# A minibinder against a Neisseriaceae periplasmic protein

The target, a periplasmic protein from Neisseriaceae: MNKLIRNSLMLSLGLLVAISAGAKDLKIAANNTAYAPEDVQKLASTAVKMGVKEPLSMNLAAGNLTVSGSSNTSCVIKVGTAKAPQIAGISCK

The starting 77-residue minibinder: SIIDILRRAKEIIEEYRKTGDEELISDLIDELLAALDDEDEENKEILKEILQAMSNVSPDDEKAFKKFIKLLEKYIN

A model of the two together, with the target as the first chain:
């Protein structure tokens, strides 16, 4: 795979991004996590179920994910330190 | 029904108390989050209260277990 050939591969990746960005996804204004997009949406949806409103701000530190938004509700989700999040607790204020 | 959900939660918490199996807590959290979509607003508030109280439950903290069980029994009875 040479530099000249890789230009056609970049076009293919662009197509995938356009399809995945459907209107059903929650609006996330800030996200410092390295989680996969589907995990990010699941965590965002969890916070929305608990009363957080879009657009969301997601800040991961030491296995605790803080999710806040346009409402006065903010949640901390215990997600652990693994590559994939596992919800072990939720605390909202 | 919400009462059946809370009775199941009590069974799972008692097993967590005996075993220390953290997957029991994670699985229960997922079940309660899924139940939120199917409940009316009053029952949603009960489930949210339970979900948040679970954050304090630990196998080594007998007082926290008793407090959580008392919370479940308040809504079951």
């Amino acid at each position: 795979m040479n530099k000249l050939i890789r230009n056609s591969l970049m076009l293919s990746l662009g197509l995938l991004v356009a399809i995945s960005a459907g209107a059903k996804d929650l609006k996330i204004a800030a996200n410092n996590t390295a989680y996969a997009p589907e995990d990010v949406q699941k965590l965002a949806s969890t916070a929305v179920k608990m009363g957080v409103k879009e657009p969301l701000s997601m800040n991961l530190a030491a296995g605790n994910l803080t999710v806040s938004g346009s409402s006065n509700t903010s949640c901390v989700i215990k997600v652990g330190t693994a590559k994939a999040p596992q919800i072990a607790g939720i605390s909202c204020k | 029904s919400i009462i059946d959900i809370l009775r199941r939660a009590k069974e799972i918490i008692e097993e967590y108390r005996k075993t220390g199996d953290e997957e029991l807590i994670s699985d229960l959290i997922d079940e309660l989050l899924a139940a939120l979509d199917d409940e009316d607003e009053e029952n949603k508030e009960i489930l949210k209260e339970i979900l948040q109280a679970m954050s304090n439950v630990s196998p080594d903290d007998e007082k926290a277990f008793k407090k959580f069980i008392k919370l479940l029994e308040k809504y079951i009875n």

The site combined a target helix, bearing Lys42, Thr46, Lys49 and Met50, with a loop and strand running from Gln86 to Cys92. The binder met it with helices 2 and 3. All structures and binding effects described here were computed rather than measured.

Each variant was built on the template, the best design up to that point. Replacements were always in the binder, and the contact partners named for them belong to the target.

## The target strand and the Lys49–Met50 patch

The first variant was Ser26His + Gln52Lys. Ser26 had hydrogen-bonded to target Gln86 and the Ile87 backbone, while Gln52 lay against Met50 and Cys92 and bonded to the Cys92 backbone. Given these replacements, the variant was expected to fall short of the template in binding. His26 kept the bond to Ile87 but not to Gln86, and Lys52 touched only Met50. Lost hydrogen bonding at either end of the strand could have been responsible.

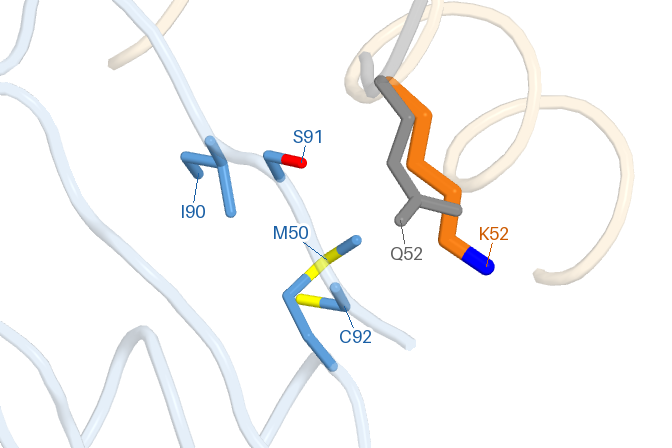
Gln52Lys, with the old side chain gray, the new one orange, and target Met50, Ile90, Ser91 and Cys92 blue. In every panel, a dashed line is a polar contact in that particular model; a bond that most other predictions lack is treated as absent in the text.

Ile29Met + Gln52Tyr altered the same glutamine and an isoleucine that rested on target Ile87 and Ala88. The change seemed to hurt predicted binding badly. Met29 reached Ile87, Gly89 and Ile90, while binder Leu33 lost Ile90. Tyr52 still lay against Met50 and Cys92 but lacked the backbone bond, suggesting that packing alone was a poor substitute.

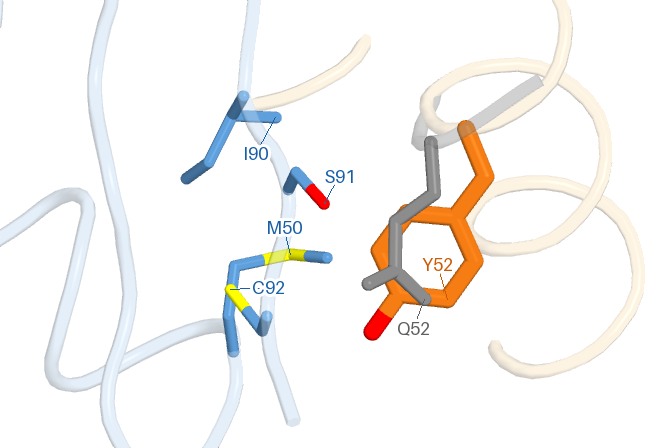
Gln52Tyr beside target Met50, Ile90, Ser91 and Cys92.

Leu36Asp + Asp37Glu changed the residues around target Lys49, which had leaned on Leu36 and formed a salt bridge with Asp37. The variant was predicted to lower affinity. Both new carboxylates paired with Lys49, but binder Leu33 lost Ile90 and Gln52 lost Met50. Added charge probably could not replace nonpolar cover for the lysine's long hydrocarbon stem.

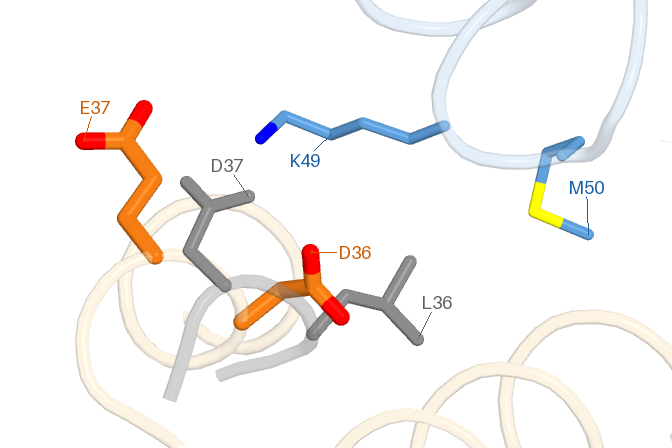
Leu36Asp and Asp37Glu with target Lys49 and Met50.

In Ile25Phe + Lys48Leu, the outgoing isoleucine had only grazed target Ala88, and the lysine had rested on Met50. This variant was modelled as a far weaker binder than the template. It had no reliable bound pose, so there were no contacts to explain the loss.

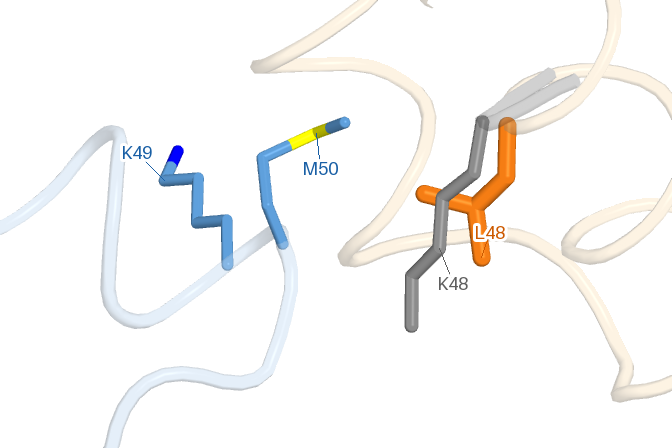
Lys48Leu near target Lys49 and Met50.

Ile29Leu + Leu36Lys replaced side chains that touched target Ile87 and Ala88, and Lys49, respectively. Binding was expected to fall far below the template's. The binder could not be placed with confidence. A lysine facing Lys49 might have been repelled, and leucine's different branching might have fitted the strand poorly.

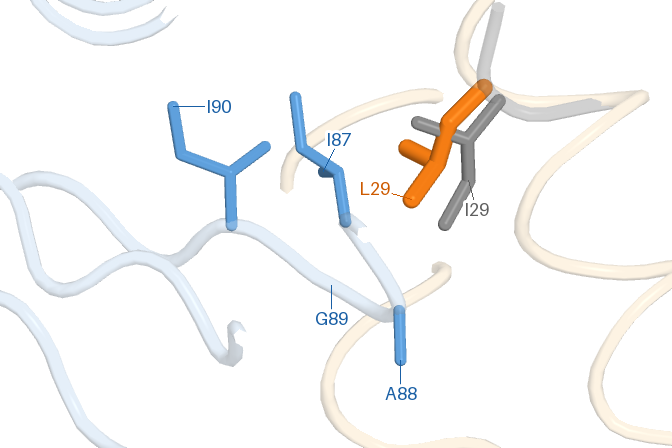
Ile29Leu beside target Ile87, Ala88, Gly89 and Ile90.

## Around the Gln86 loop

Ser26Tyr + Asp37Trp put aromatics in place of the serine bonded to target Gln86 and Ile87 and the aspartate paired with Lys49. The change appeared to do great harm to computed binding. Tyr26 lay against Gln86 and Ala88, and Trp37 against Lys49, but the polar interactions at these positions were gone, which was the likely cost. Binder Gln52 also lost its packing against Cys92.

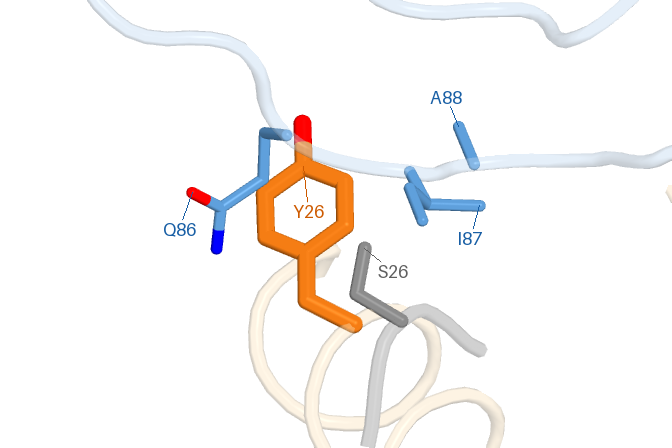
Ser26Tyr with target Gln86, Ile87 and Ala88.

Ser26Asn + Leu33Tyr changed that serine together with the leucine spanning target Thr46 and Ile90. The prediction classed it as strongly affinity-lowering. No dependable pose emerged, so it was only a guess that tyrosine was too large to sit between the target's helix and strand.

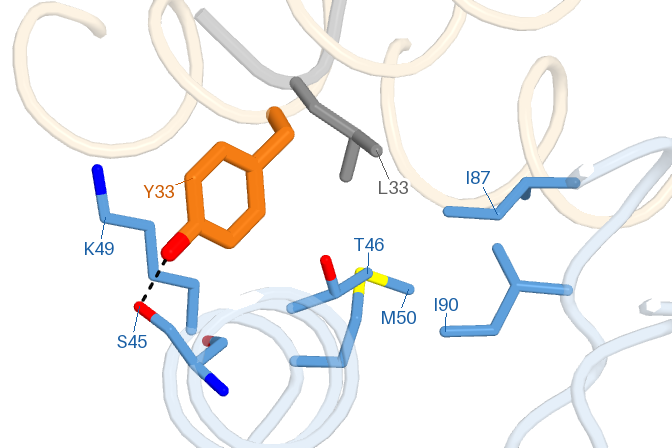
Leu33Tyr among target Thr46, Lys49, Met50, Ile87 and Ile90.

Ser26Phe + Gln52Trp replaced the side chains bonded to the target backbone at Ile87 and Cys92. The result was a much weaker predicted binder. Phe26 touched Gln86 and Ala88, and Trp52 touched Ser91 and Cys92, but neither formed a hydrogen bond. The target backbone here apparently needed well-placed polar partners.

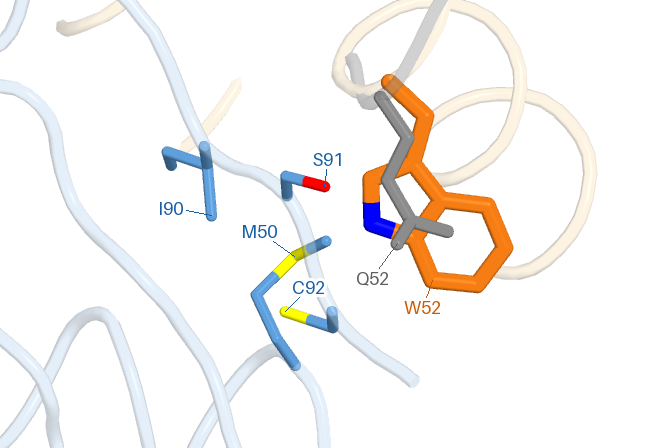
Gln52Trp beside target Met50, Ile90, Ser91 and Cys92.

## The target helix and Cys92

Glu39Gln + Lys48Arg, still made on the starting design, changed a loop residue with no steady target contact and the lysine lying on Met50. The variant was expected to surpass the template in binding, and both replacements were carried forward. Arg48 kept Met50 and added a hydrogen bond to the Lys49 backbone, while Gln39 remained unengaged. The guanidinium's reach was the likelier explanation, although the replacements were not tested separately.

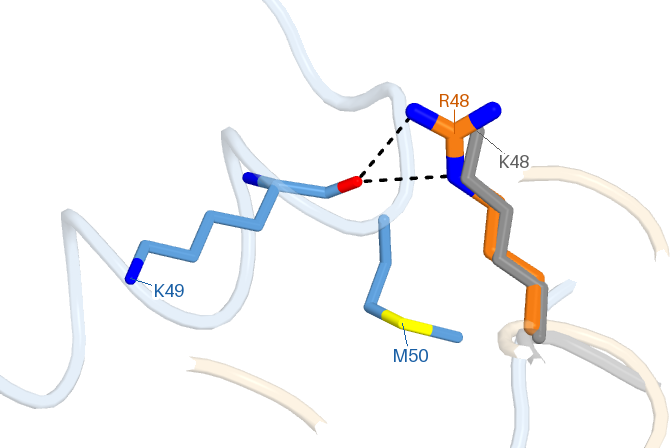
Lys48Arg with target Lys49 and Met50.

Asp30Tyr + Gln52Asn removed an aspartate that paired with target Lys42 in this template and shortened the amide touching Met50 and Cys92. The change seemed to do little to predicted binding and was not kept. Tyr30 lay against Ile87 and bonded to its backbone, and Asn52 held Cys92, backbone bond included, without Met50. Gains may have balanced losses, which included binder Ser55's bond to the Ile90 backbone.

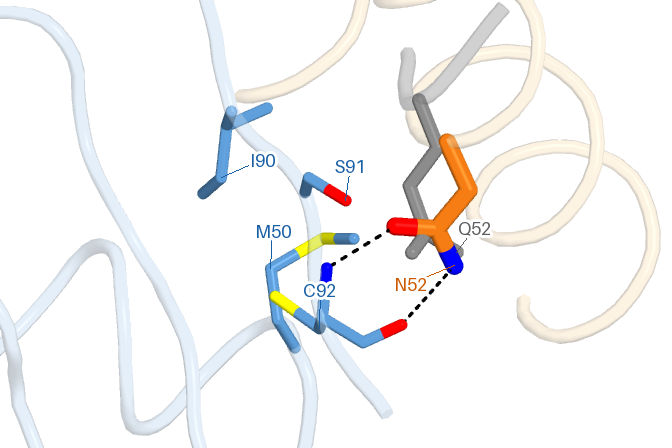
Gln52Asn beside target Met50, Ile90, Ser91 and Cys92.

Asp30Tyr + Met54Gln again replaced the partner of target Lys42, now with a methionine that had no steady target contact. It was computed to be sharply affinity-lowering. Tyr30 met Ile87 as before, Gln54 brushed Ala88 and Gly89, and the backbone of binder Leu33 lost a hydrogen bond to Lys49. Since Tyr30 had been tolerated alongside Asn52, suspicion fell on position 54, where methionine may have supported the binder's own fold.

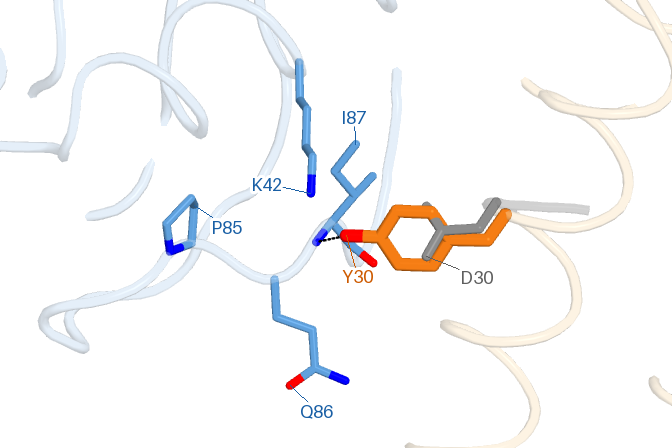
Asp30Tyr with target Lys42, Pro85, Gln86 and Ile87.

Arg48Lys + Gln52Asn reverted the arginine that engaged target Lys49 and Met50, and shortened the glutamine at Cys92. The variant was a weaker binder than the template in the prediction. Lys48 touched Met50 without bonding to the Lys49 backbone, Asn52 kept only its Cys92 backbone bond, and binder Leu33 lost Lys49 and Ile90. With Gln39 still present, this supported a role for arginine, though it did not isolate one.

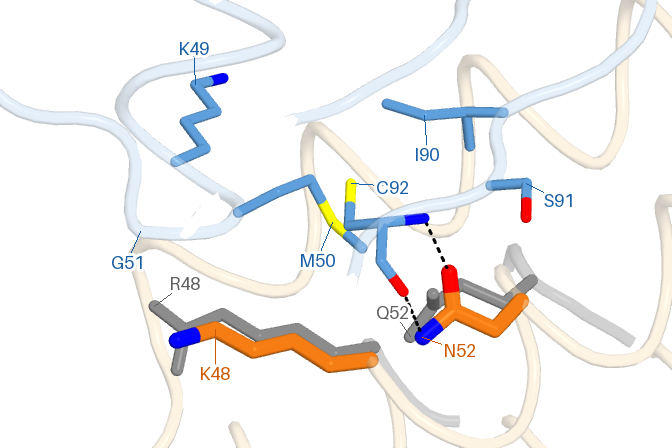
Arg48Lys and Gln52Asn near target Lys49, Met50, Gly51 and Cys92.

Glu23Thr + Gln52Phe replaced a glutamate that skimmed target Gln86 and the glutamine contacting Met50 and Cys92. Given this pair, binding was expected to fall well short of the template's. Thr23 remained marginal, Phe52 packed without hydrogen bonding, and binder Ser26 lost its bond to the Ile87 backbone. Unpartnered target backbone was again a plausible cause of the large drop.

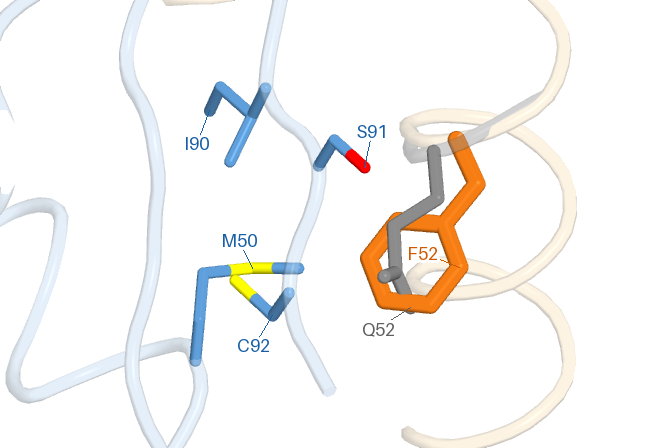
Gln52Phe beside target Met50, Ile90, Ser91 and Cys92.

Arg48Asn + Gln52Glu changed the residues that shared target Met50 and bonded to the backbones of Lys49 and Cys92. The change seemed to damage modelled binding severely. The pose was too uncertain to interpret, though asparagine might have lacked the reach, and glutamate cannot ordinarily donate a hydrogen bond as an amide can.

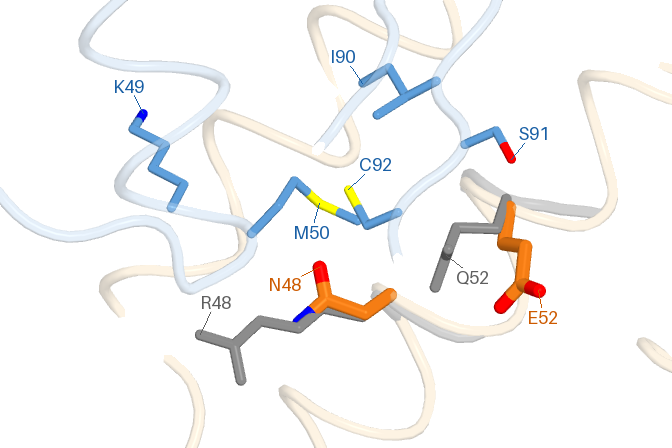
Arg48Asn and Gln52Glu, laid onto the earlier design's pose, with target Lys49, Met50 and Cys92.

## Along binder helices 2 and 3

Leu36Met + Gln52Asn exchanged the leucine against target Lys49 and the glutamine against Met50 and Cys92. It was predicted to enhance affinity and became the template. Met36 lay against Lys49, Asn52 kept the packing and backbone bond at Cys92, and binder Ile29 gained Ile90, although the Asp30–Lys42 salt bridge and Ser55–Ile90 hydrogen bond disappeared. Flexible methionine may have fitted the lysine better. Asn52 had brought no net gain in other pairings, so the benefit could have come from Met36 or the combination.

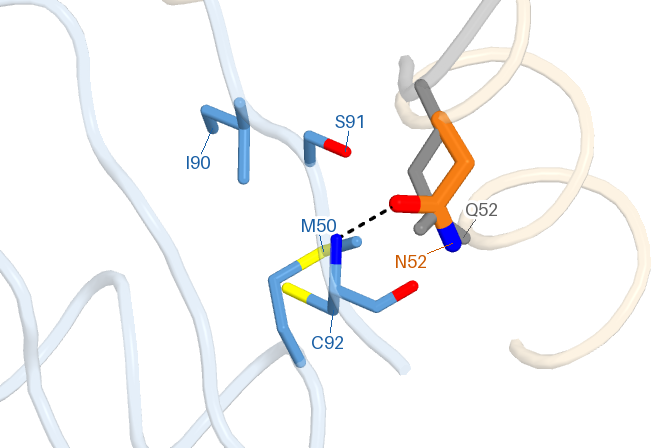
Gln52Asn with target Met50, Ile90, Ser91 and Cys92.

Glu23Val + Asp37Gln removed the acid grazing target Gln86 and the acid paired with Lys49. The variant was modelled as a weaker binder than the template. Val23 made no steady contact, Gln37 only brushed Lys49, and binder Ser26 lost its packing against Gln86. The missing salt bridge was the simplest explanation.

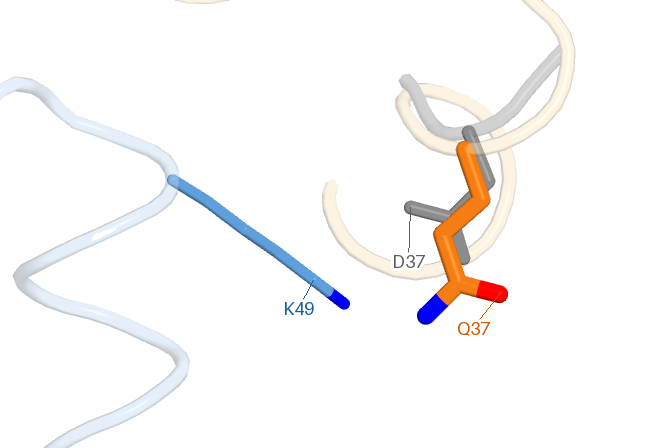
Asp37Gln beside target Lys49.

Ile29Trp + Ser55Gln enlarged the isoleucine now covering target Ile87 through Ile90 and a serine lightly touching Lys78, Ile90 and Ser91. The variant was expected to bind far less well than the template. No trustworthy pose was found, but crowding against the strand seemed plausible.

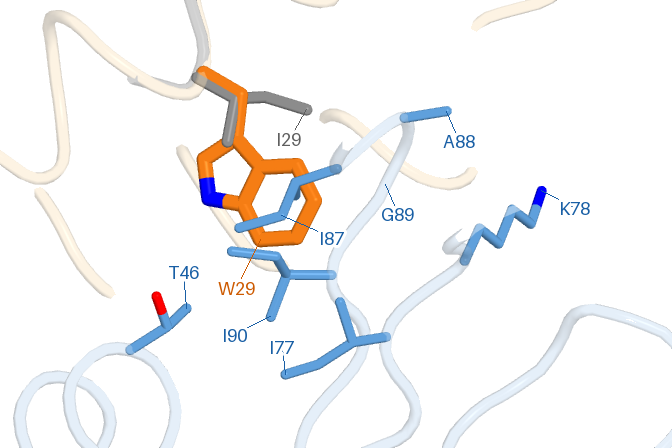
Ile29Trp, laid onto the earlier design's pose, with target Thr46, Lys78 and Ile87 through Ile90.

## The whole interface

The best design carried Leu36Met + Glu39Gln + Lys48Arg + Gln52Asn. It was predicted to bind far better than the start, with a confidently modelled interface.

Its sequence: SIIDILRRAKEIIEEYRKTGDEELISDLIDELLAAMDDQDEENKEILREILNAMSNVSPDDEKAFKKFIKLLEKYIN

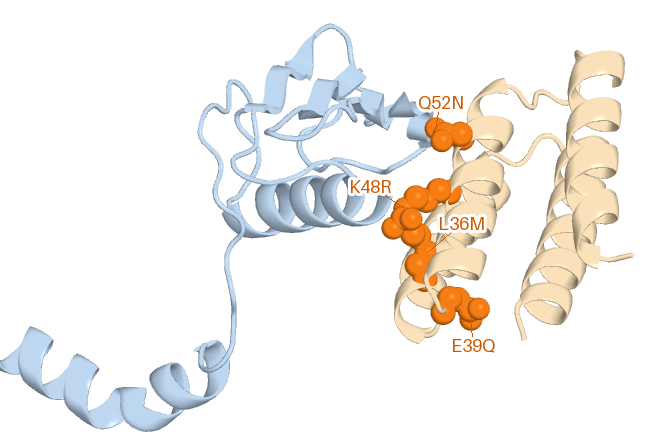
The final complex, with the target pale blue, the binder pale orange and side chains differing from the start as orange spheres.

The predictions favored an aliphatic center, with binder Ile29 on target Ile87 through Ile90, Leu33 between Thr46 and Ile90, and Leu51 on Met50. Around it they favored polar side chains that reached the target backbone: a small serine at 26 for Ile87, arginine at 48 for Lys49, and a neutral amide at 52 for Cys92. Target Lys49 was best served by a nonpolar side chain at 36 beside an aspartate at 37.

They disfavored variants with aromatics at 26, 29, 33, 37 or 52, charge at 36 or 52, or no acid at 37. Because replacements always came in pairs, these preferences remained inferences, but no variant that gave up the Cys92 backbone bond matched its template in predicted binding.